Biochemist: How does a binder grip a surface made largely of oily and aromatic side chains, while also satisfying the backbone polar groups that lie among them? That is the problem at this site, which spans strands, helices and loops of a glycosyltransferase family A protein from Enterobacterales.

The target sequence is: MINFTIFTPTYNRADTLERCYRSILLQKRIDIEWLIIDDGSTDNTKFLVEKFMAEGKIRIVYIYQNNAGKQVAWNVAIQNANGQYFIGLDSDDALYEDALSVLFPKNK

The starting binder is this nanobody: QVQLVESGGGLVQAGDSLRLSCAASGRISSNYQIAWFRQAPGKEREFVAAIYLGIPILYYADSVRGRFTISKDNAKNTVNLRMNSLKSEDTAIYYCAAVDNTDLTRQEEEDFWDYWGQGTQVTVSS

Predicted starting complex, target first:
């Protein structure tokens, strides 16, 4: 069962995306799918995401769209989310270690 | 110490959209969760959706997932419920609730929530 869908809208933020990715990997004992909505990037975003997918450390769903803005990206994310909980994480942001697990007192 | 006021209810037709707002006054920290519940005539109050204000984390009842969107408006300091594709079974009084507790596993429990608004009526005609 997937606990969280982490939605990340991104547009030309290849410079911060790896930090964002690594912070998600620090979330232990939580089933996560990372849903990346690329809002029309022309930088190395796609290449980086393909690299992360090849690492196989978490489930990643990558969806490209012509630049249409965050509201359109959010709608796409909701329609494609499989997680019990939904959380937005911007491509230039990061989670603290164990930020999600502490909100799930043991044995839901 | 925390007061909640709902607004935005009304009469709409099936298939329409409606936006509810919950205005919170008093001390609301990032540890708070805000939820919407609803009570249809003759039924128990039921959970609709919740948001944890720290890292905005969203949770929906199965009956509304995909149709309703909970969000925080930082500019207005409100928690909103956007309701799309409304059905007659969505007719209810909608209540905003709040709690200073980060436990995500108890959001559907009515007793979990300490503060409640007075409700706003939503009526969906077919």

Structural biologist: Every structure and outcome here is a computed prediction, plausible but unverified by measurement. Numbering runs sequentially along each chain, without an antibody scheme. The nanobody starts with CDR2 against the target strand carrying Y85, F86 and I87, and CDR3 against target L103, F104 and P105. Its framework R65 hydrogen-bonds to the backbone of target A81 and G83. All mutations are in the binder, and each variant is built on and compared with the incumbent, the best design so far.

Biochemist: Which better describes the I55H, D103N variant: a stronger binder than the start, or a weaker one?

Structural biologist: A far weaker one, by prediction. Binder I55 in CDR2 rests on target I87 and L95, and binder D103 in CDR3 on target P105. The variant cannot be placed reliably. A polar histidine may suit those aliphatic neighbours poorly, but the lost charge at 103 could also matter.

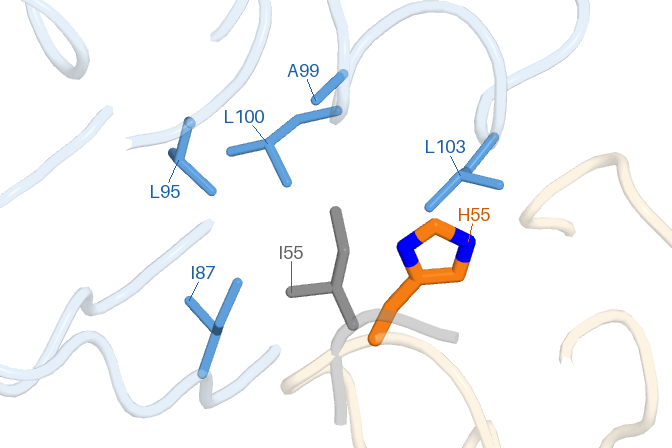
Binder I55H, laid onto the earlier pose near target I87 and L95, with the old side chain gray, the new one orange and target residues blue. In every panel, a dashed line is a polar contact in that particular model; the text follows the consensus of the predictions, so the two can differ.

Biochemist: Give a verdict on I55L: tighter, looser, or the same binding?

Structural biologist: About the same in the prediction, so the start remains the incumbent. Leucine keeps the contact with target I87 and gives up target L95. An equally large hydrophobic side chain seems to serve, even without that second contact.

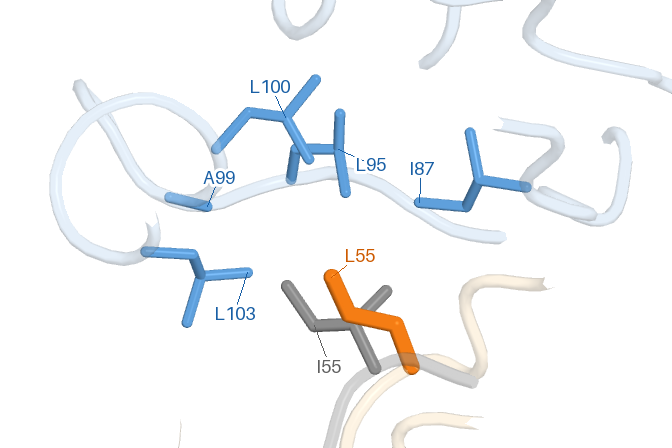
Binder I55L beside target I87, L95 and L103.

Biochemist: Does P56K with L104F reduce binding to the target?

Structural biologist: Yes, it reduces predicted binding. Binder position 56 only grazes the target strand, as proline or lysine. At binder 104, phenylalanine still meets target Y85, L103 and F104, but lacks leucine's backbone hydrogen bond with target L103. Binder D103 also leaves target P105, although binder I55 gains target L103. The larger ring may displace CDR3, though the two mutations are not separated here.

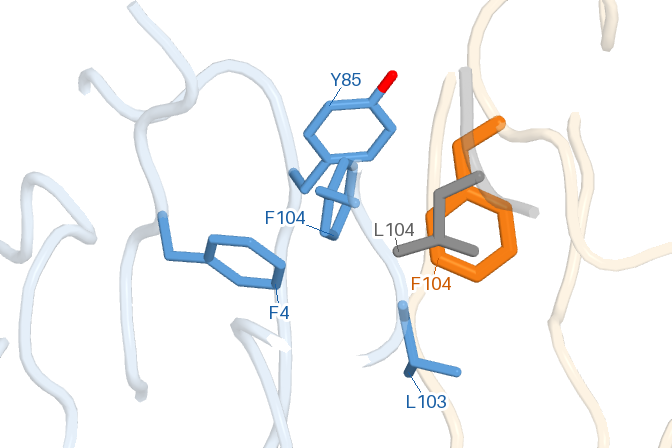
Binder L104F among target F4, Y85, L103 and F104.

Biochemist: Does Y52K with L58V favour binding or disfavour it?

Structural biologist: The pair is predicted to disfavour it. Both sit in CDR2. Lysine still lies against target L103, as tyrosine does. Valine preserves the packing and backbone hydrogen bond with target F86, but no longer reaches target W74. Either the shorter side chain or a charge beside a target leucine could be responsible.

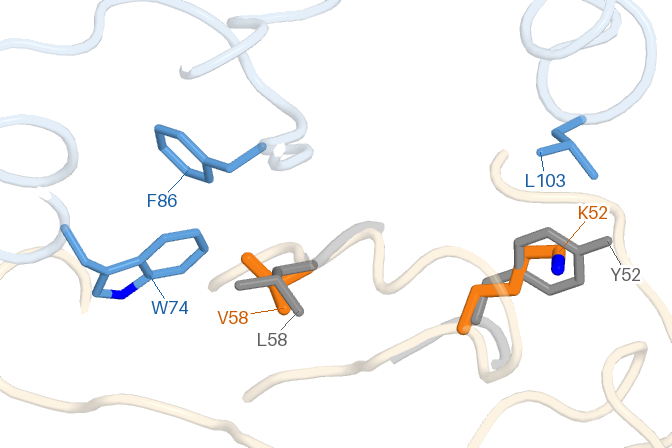
Binder L58V and Y52K with target W74, F86 and L103.

Biochemist: Is the L58I, L104F variant worse at binding than the incumbent?

Structural biologist: Yes, far worse as modelled. Isoleucine retains target W74 and F86, and binder Y60 picks up target I78. As in the earlier L104F variant, the backbone bond to target L103 and binder D103's contact with target P105 disappear. That repetition casts suspicion on phenylalanine, but the contacts do not explain the larger drop.

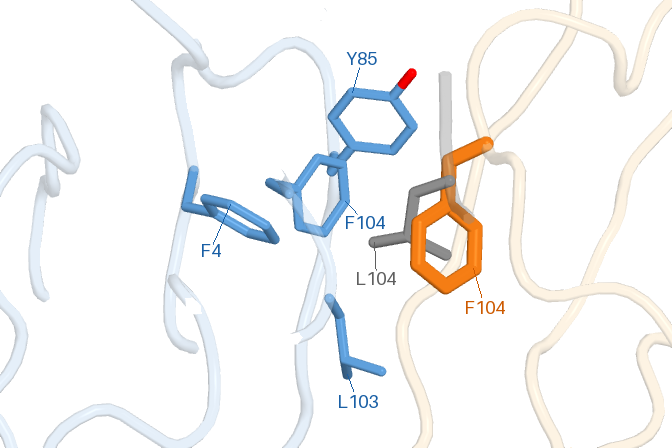
Binder L104F with target F4, Y85, L103 and F104.

Biochemist: Is binding diminished in the I55T, D103E variant?

Structural biologist: Yes, predicted binding is greatly diminished, and no dependable arrangement emerges. Threonine would bring a hydroxyl and less hydrocarbon to target I87 and L95. Glutamate keeps the charge but lengthens the side chain beside target P105. Either could upset the fit.

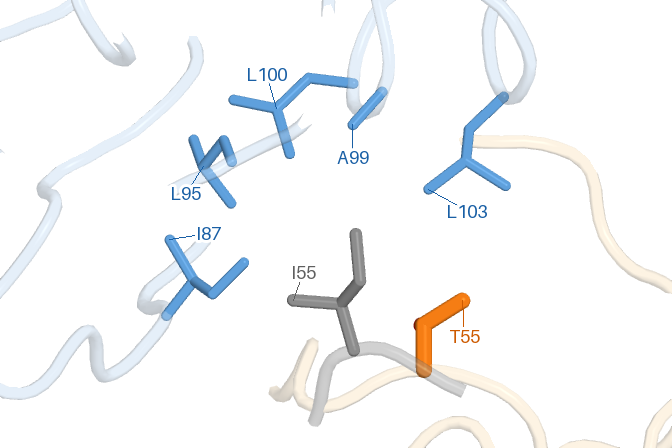
Binder I55T near target I87, L95 and L103.

Biochemist: Is the P56E, D103N variant a stronger binder than the incumbent, or a weaker one?

Structural biologist: It is computed to be much weaker, again without a trustworthy placement. Binder P56 only brushes target F86, I87 and G88, whereas binder D103 sits against target P105. All three variants changing D103 fare badly, which hints that aspartate matters, although each carries a second mutation.

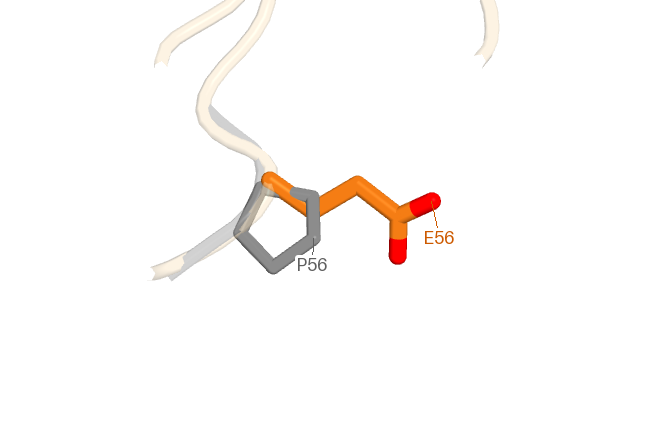
Binder P56E laid onto the earlier pose, with no target residue near enough to draw.

Biochemist: What is the verdict on P56I with T102S: tighter, looser, or the same?

Structural biologist: Predicted binding is about the same, and the incumbent stays. Isoleucine remains at the fringe of target F86 and I87, so its hydrocarbon finds little to cover. In CDR3, serine reduces threonine's packing on target L103 to a glancing touch, suggesting that this contact contributes little.

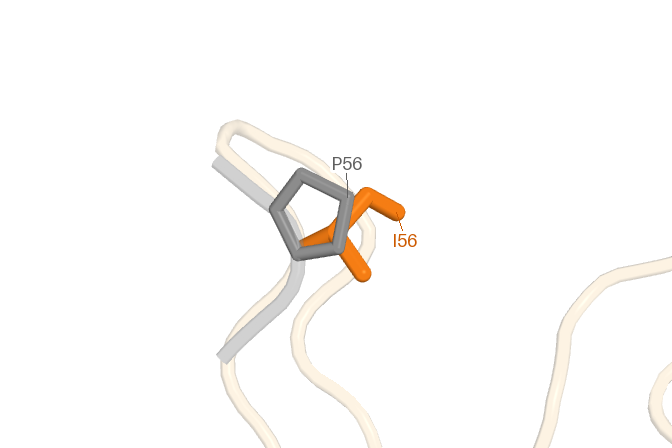
Binder P56I, with no target residue close enough to show.

Biochemist: Does I55L with E110P reduce binding?

Structural biologist: No, it increases predicted binding, and both mutations enter the incumbent. Binder L55 again holds target I87 without L95. Position 110 in CDR3 has no persistent target contact before or after. Since I55L alone is neutral, the gain probably depends on E110P, alone or in combination. Proline might restrain the loop, or removing a charge might help; the contacts cannot say.

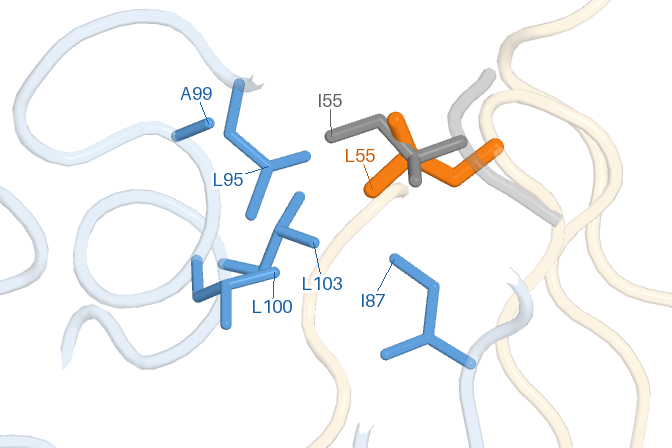
Binder I55L with target I87, L95 and L103.

Biochemist: Does T102G with L104M favour binding or disfavour it?

Structural biologist: It disfavours it, according to the prediction. Binder 102 only skims target L103 in either form, and methionine reproduces leucine's packing partners and backbone bonds, so the contacts offer no explanation. Both new residues are more flexible, which might make CDR3 costlier to order.

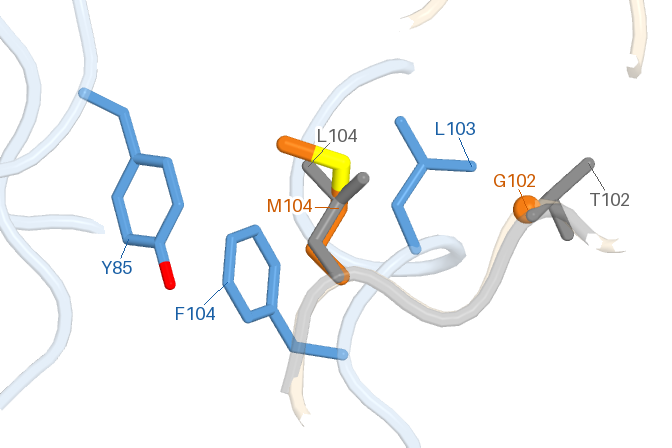
Binder L104M and T102G beside target Y85, L103 and F104.

Biochemist: Is the T105N, W113Y variant worse at binding than the incumbent?

Structural biologist: No, it is predicted to be better, and both CDR3 mutations carry forward. Asparagine keeps threonine's contact with target F104 and adds a hydrogen bond to the backbone of target P105. An amide donating to a backbone carbonyl is a plausible source of the gain. Binder 113 makes no lasting target contact either way, but an indirect contribution remains possible.

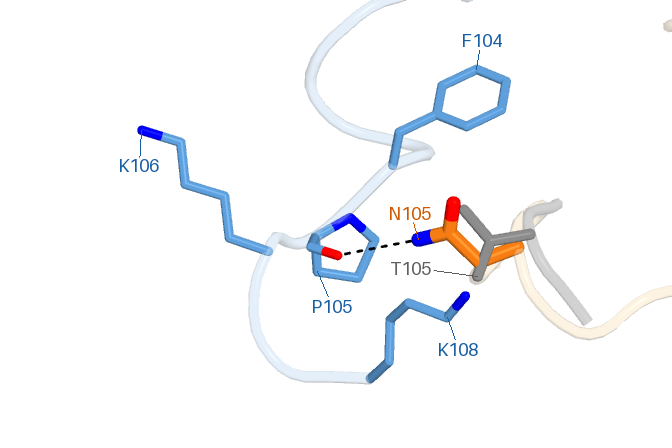
Binder T105N near target F104, P105, K106 and K108.

Biochemist: Is binding diminished with I57P and Y59H?

Structural biologist: Yes, severely in the prediction, which leaves the binding position uncertain. Binder I57 nestles against target F4, Y85 and I87, and binder Y59 against target Q84 and Y85. They flank binder L58, whose backbone pairs with the target strand. Proline could distort that segment, while histidine offers a smaller, more polar ring.

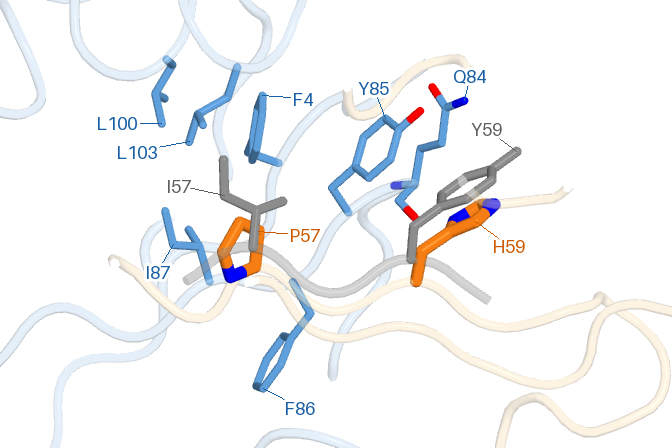
Binder I57P and Y59H with target F4, Q84, Y85, F86 and I87.

Biochemist: Which describes T102M with L104I: a stronger binder or a weaker one?

Structural biologist: A much weaker one as computed, despite added contacts. Methionine settles on target L103, isoleucine adds target F4 and a backbone bond to target Y85, and binder T69 reaches target W74. Meanwhile, binder N105 loses its hydrogen bond to target P105. Branching next to the backbone at 104 might shift CDR3, but the contacts hardly account for so large a loss.

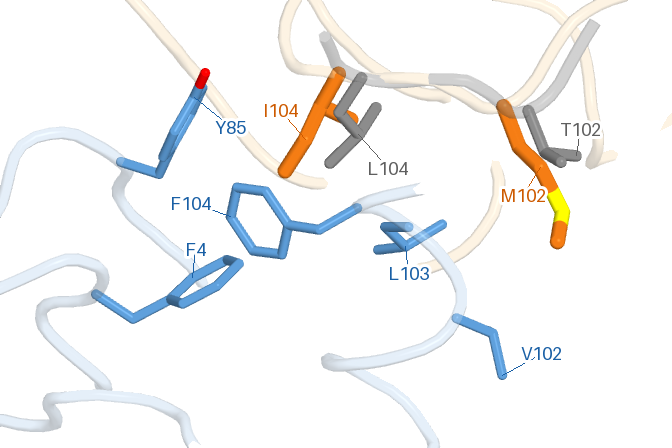
Binder L104I and T102M among target F4, Y85, L103 and F104.

Biochemist: Give a verdict on L104V: tighter, looser, or the same?

Structural biologist: Far looser, by prediction, with no reliable bound structure. This time one mutation is responsible. The incumbent's leucine fits against target Y85, L103 and F104 while its backbone bonds to target L103. Valine is shorter and branches earlier, so hydrophobicity apparently needs the proper shape here.

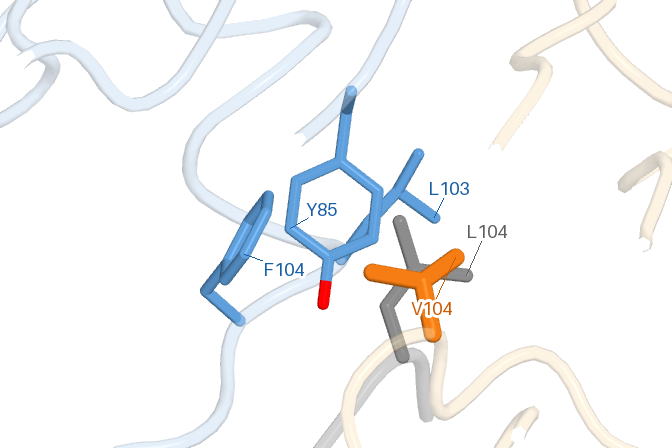
Binder L104V beside target Y85, L103 and F104.

Biochemist: Does P56E alone reduce binding?

Structural biologist: No, it increases modelled binding and joins the incumbent. Glutamate merely grazes target F86 and I87, dropping proline's faint touch on target G88, so direct contacts do not explain the gain. It also points to D103N as the likelier liability in the earlier pairing, although the surrounding sequence now differs.

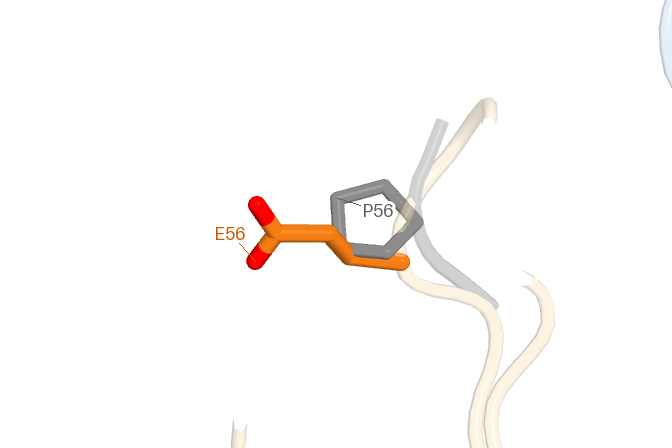
Binder P56E, with no target residue within drawing distance.

Biochemist: Does L104Y favour binding or disfavour it?

Structural biologist: It is predicted to disfavour it strongly, and no convincing complex results. Tyrosine puts a bulky ring and a hydroxyl where leucine meets target Y85, L103 and F104. Taken with valine, this suggests a snug site that resists both enlarging and shrinking the side chain.

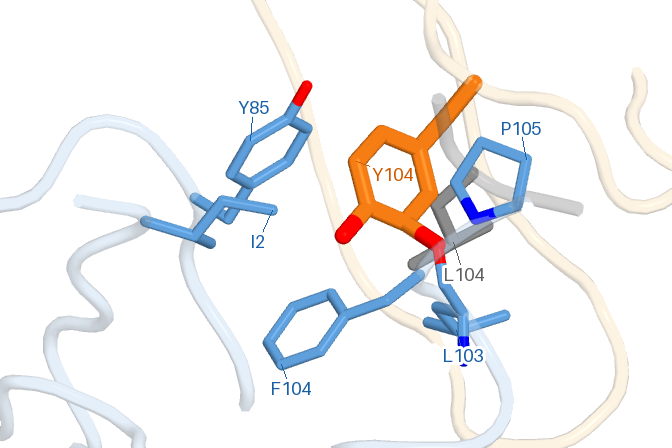
Binder L104Y near target I2, Y85, L103, F104 and P105.

Biochemist: Is the I57L variant worse at binding than the incumbent?

Structural biologist: Yes, it is expected to be far worse. Leucine touches the same target F4, Y85 and I87, so the partners alone give no reason. Isoleucine's branching may fit them more closely or support an extended backbone. The same swap is tolerated at binder 55, so how conservative a mutation is depends on its position.

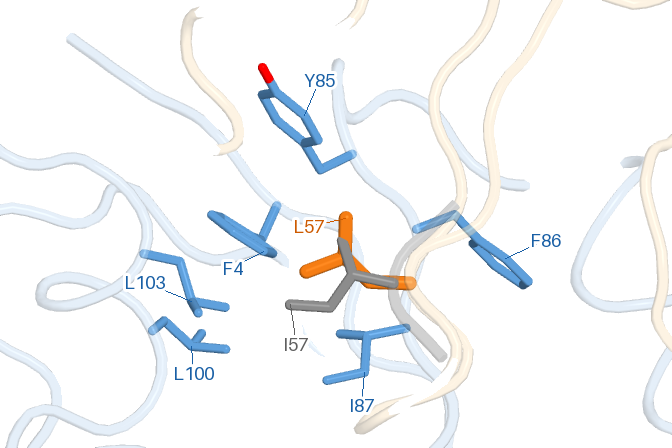
Binder I57L against target F4, Y85 and I87.

Biochemist: Is binding diminished in the Y52V variant?

Structural biologist: Yes, computed binding falls sharply. Binder Y52 reaches target L103, whereas valine makes no sustained contact with the target. It is probably too short to cover that hydrophobic side chain.

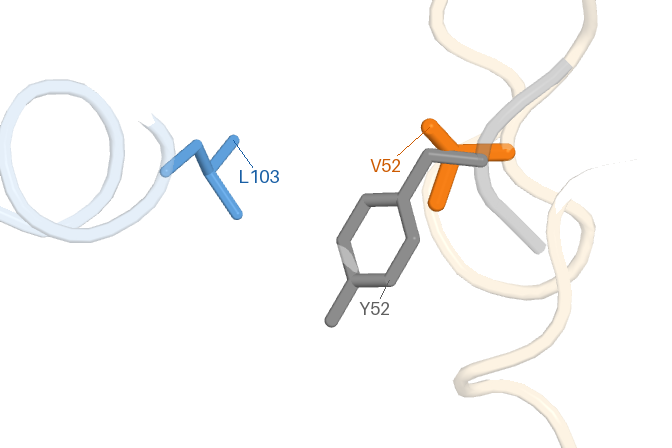
Binder Y52V with target L103.

Biochemist: Is the Y59H, L104Y variant a stronger binder or a weaker one?

Structural biologist: A far weaker one, the prediction says. Histidine keeps target Y85 and trades packing on target Q84 for a hydrogen bond to its backbone. Tyrosine keeps leucine's packing partners, with new hydrogen bonds to target Y85 and the backbone of target L100, and binder Y60 gains target I78. However, the backbone bond with target L103 goes, and binder N105 loses both target F104 and P105. L104Y is already damaging alone, so histidine's share is unclear.

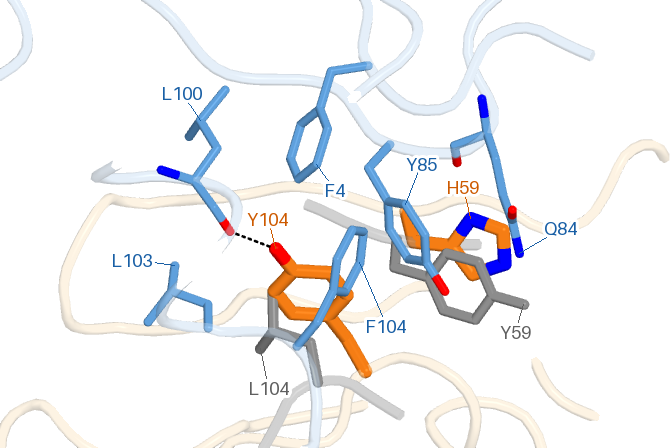
Binder L104Y and Y59H with target Q84, Y85, L100, L103 and F104.

Biochemist: Which design is best overall?

Structural biologist: The one carrying I55L, P56E, T105N, E110P and W113Y. It is predicted to bind far better than the start, with a confidently modelled interface.

Its sequence is: QVQLVESGGGLVQAGDSLRLSCAASGRISSNYQIAWFRQAPGKEREFVAAIYLGLEILYYADSVRGRFTISKDNAKNTVNLRMNSLKSEDTAIYYCAAVDNTDLNRQEEPDFYDYWGQGTQVTVSS

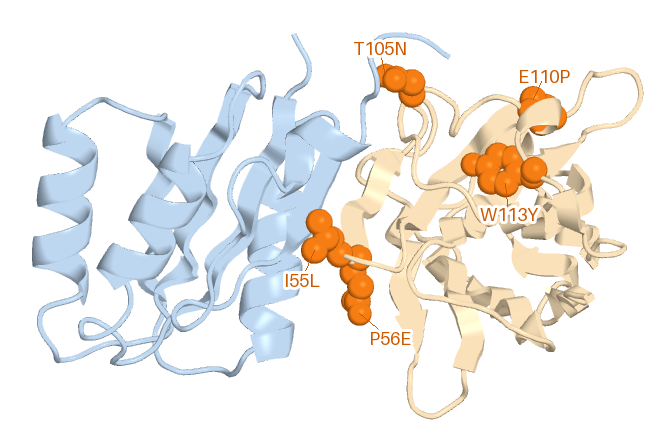
The whole final complex, with the target pale blue, the binder pale orange and side chains that differ from the start as orange spheres.

Biochemist: What does this target want from a binder?

Structural biologist: The predictions favour closely fitted hydrophobic side chains supported by backbone hydrogen bonds. In CDR2, that means Y52 reaching target L103, isoleucine or leucine at 55 on target I87, and isoleucine at 57 against target F4, Y85 and I87. Binder L58 covers target W74 and pairs with the backbone of target F86, while binder Y59 lies on target Q84 and Y85, though neither is varied alone. Framework R65, never varied, bonds to the backbone of target G83.

In CDR3, they favour leucine at 104 with its backbone bond to target L103, and probably aspartate at 103 and asparagine at 105, both engaging target P105. Where the binder makes little or no contact, they favour glutamate at 56 and probably proline at 110.

They argue against shortening binder Y52 to valine, changing the branching of binder I57, or replacing binder L104, and less conclusively against polar residues at 55. Extra contacts are no assurance of better predicted binding when the fit of these central side chains changes.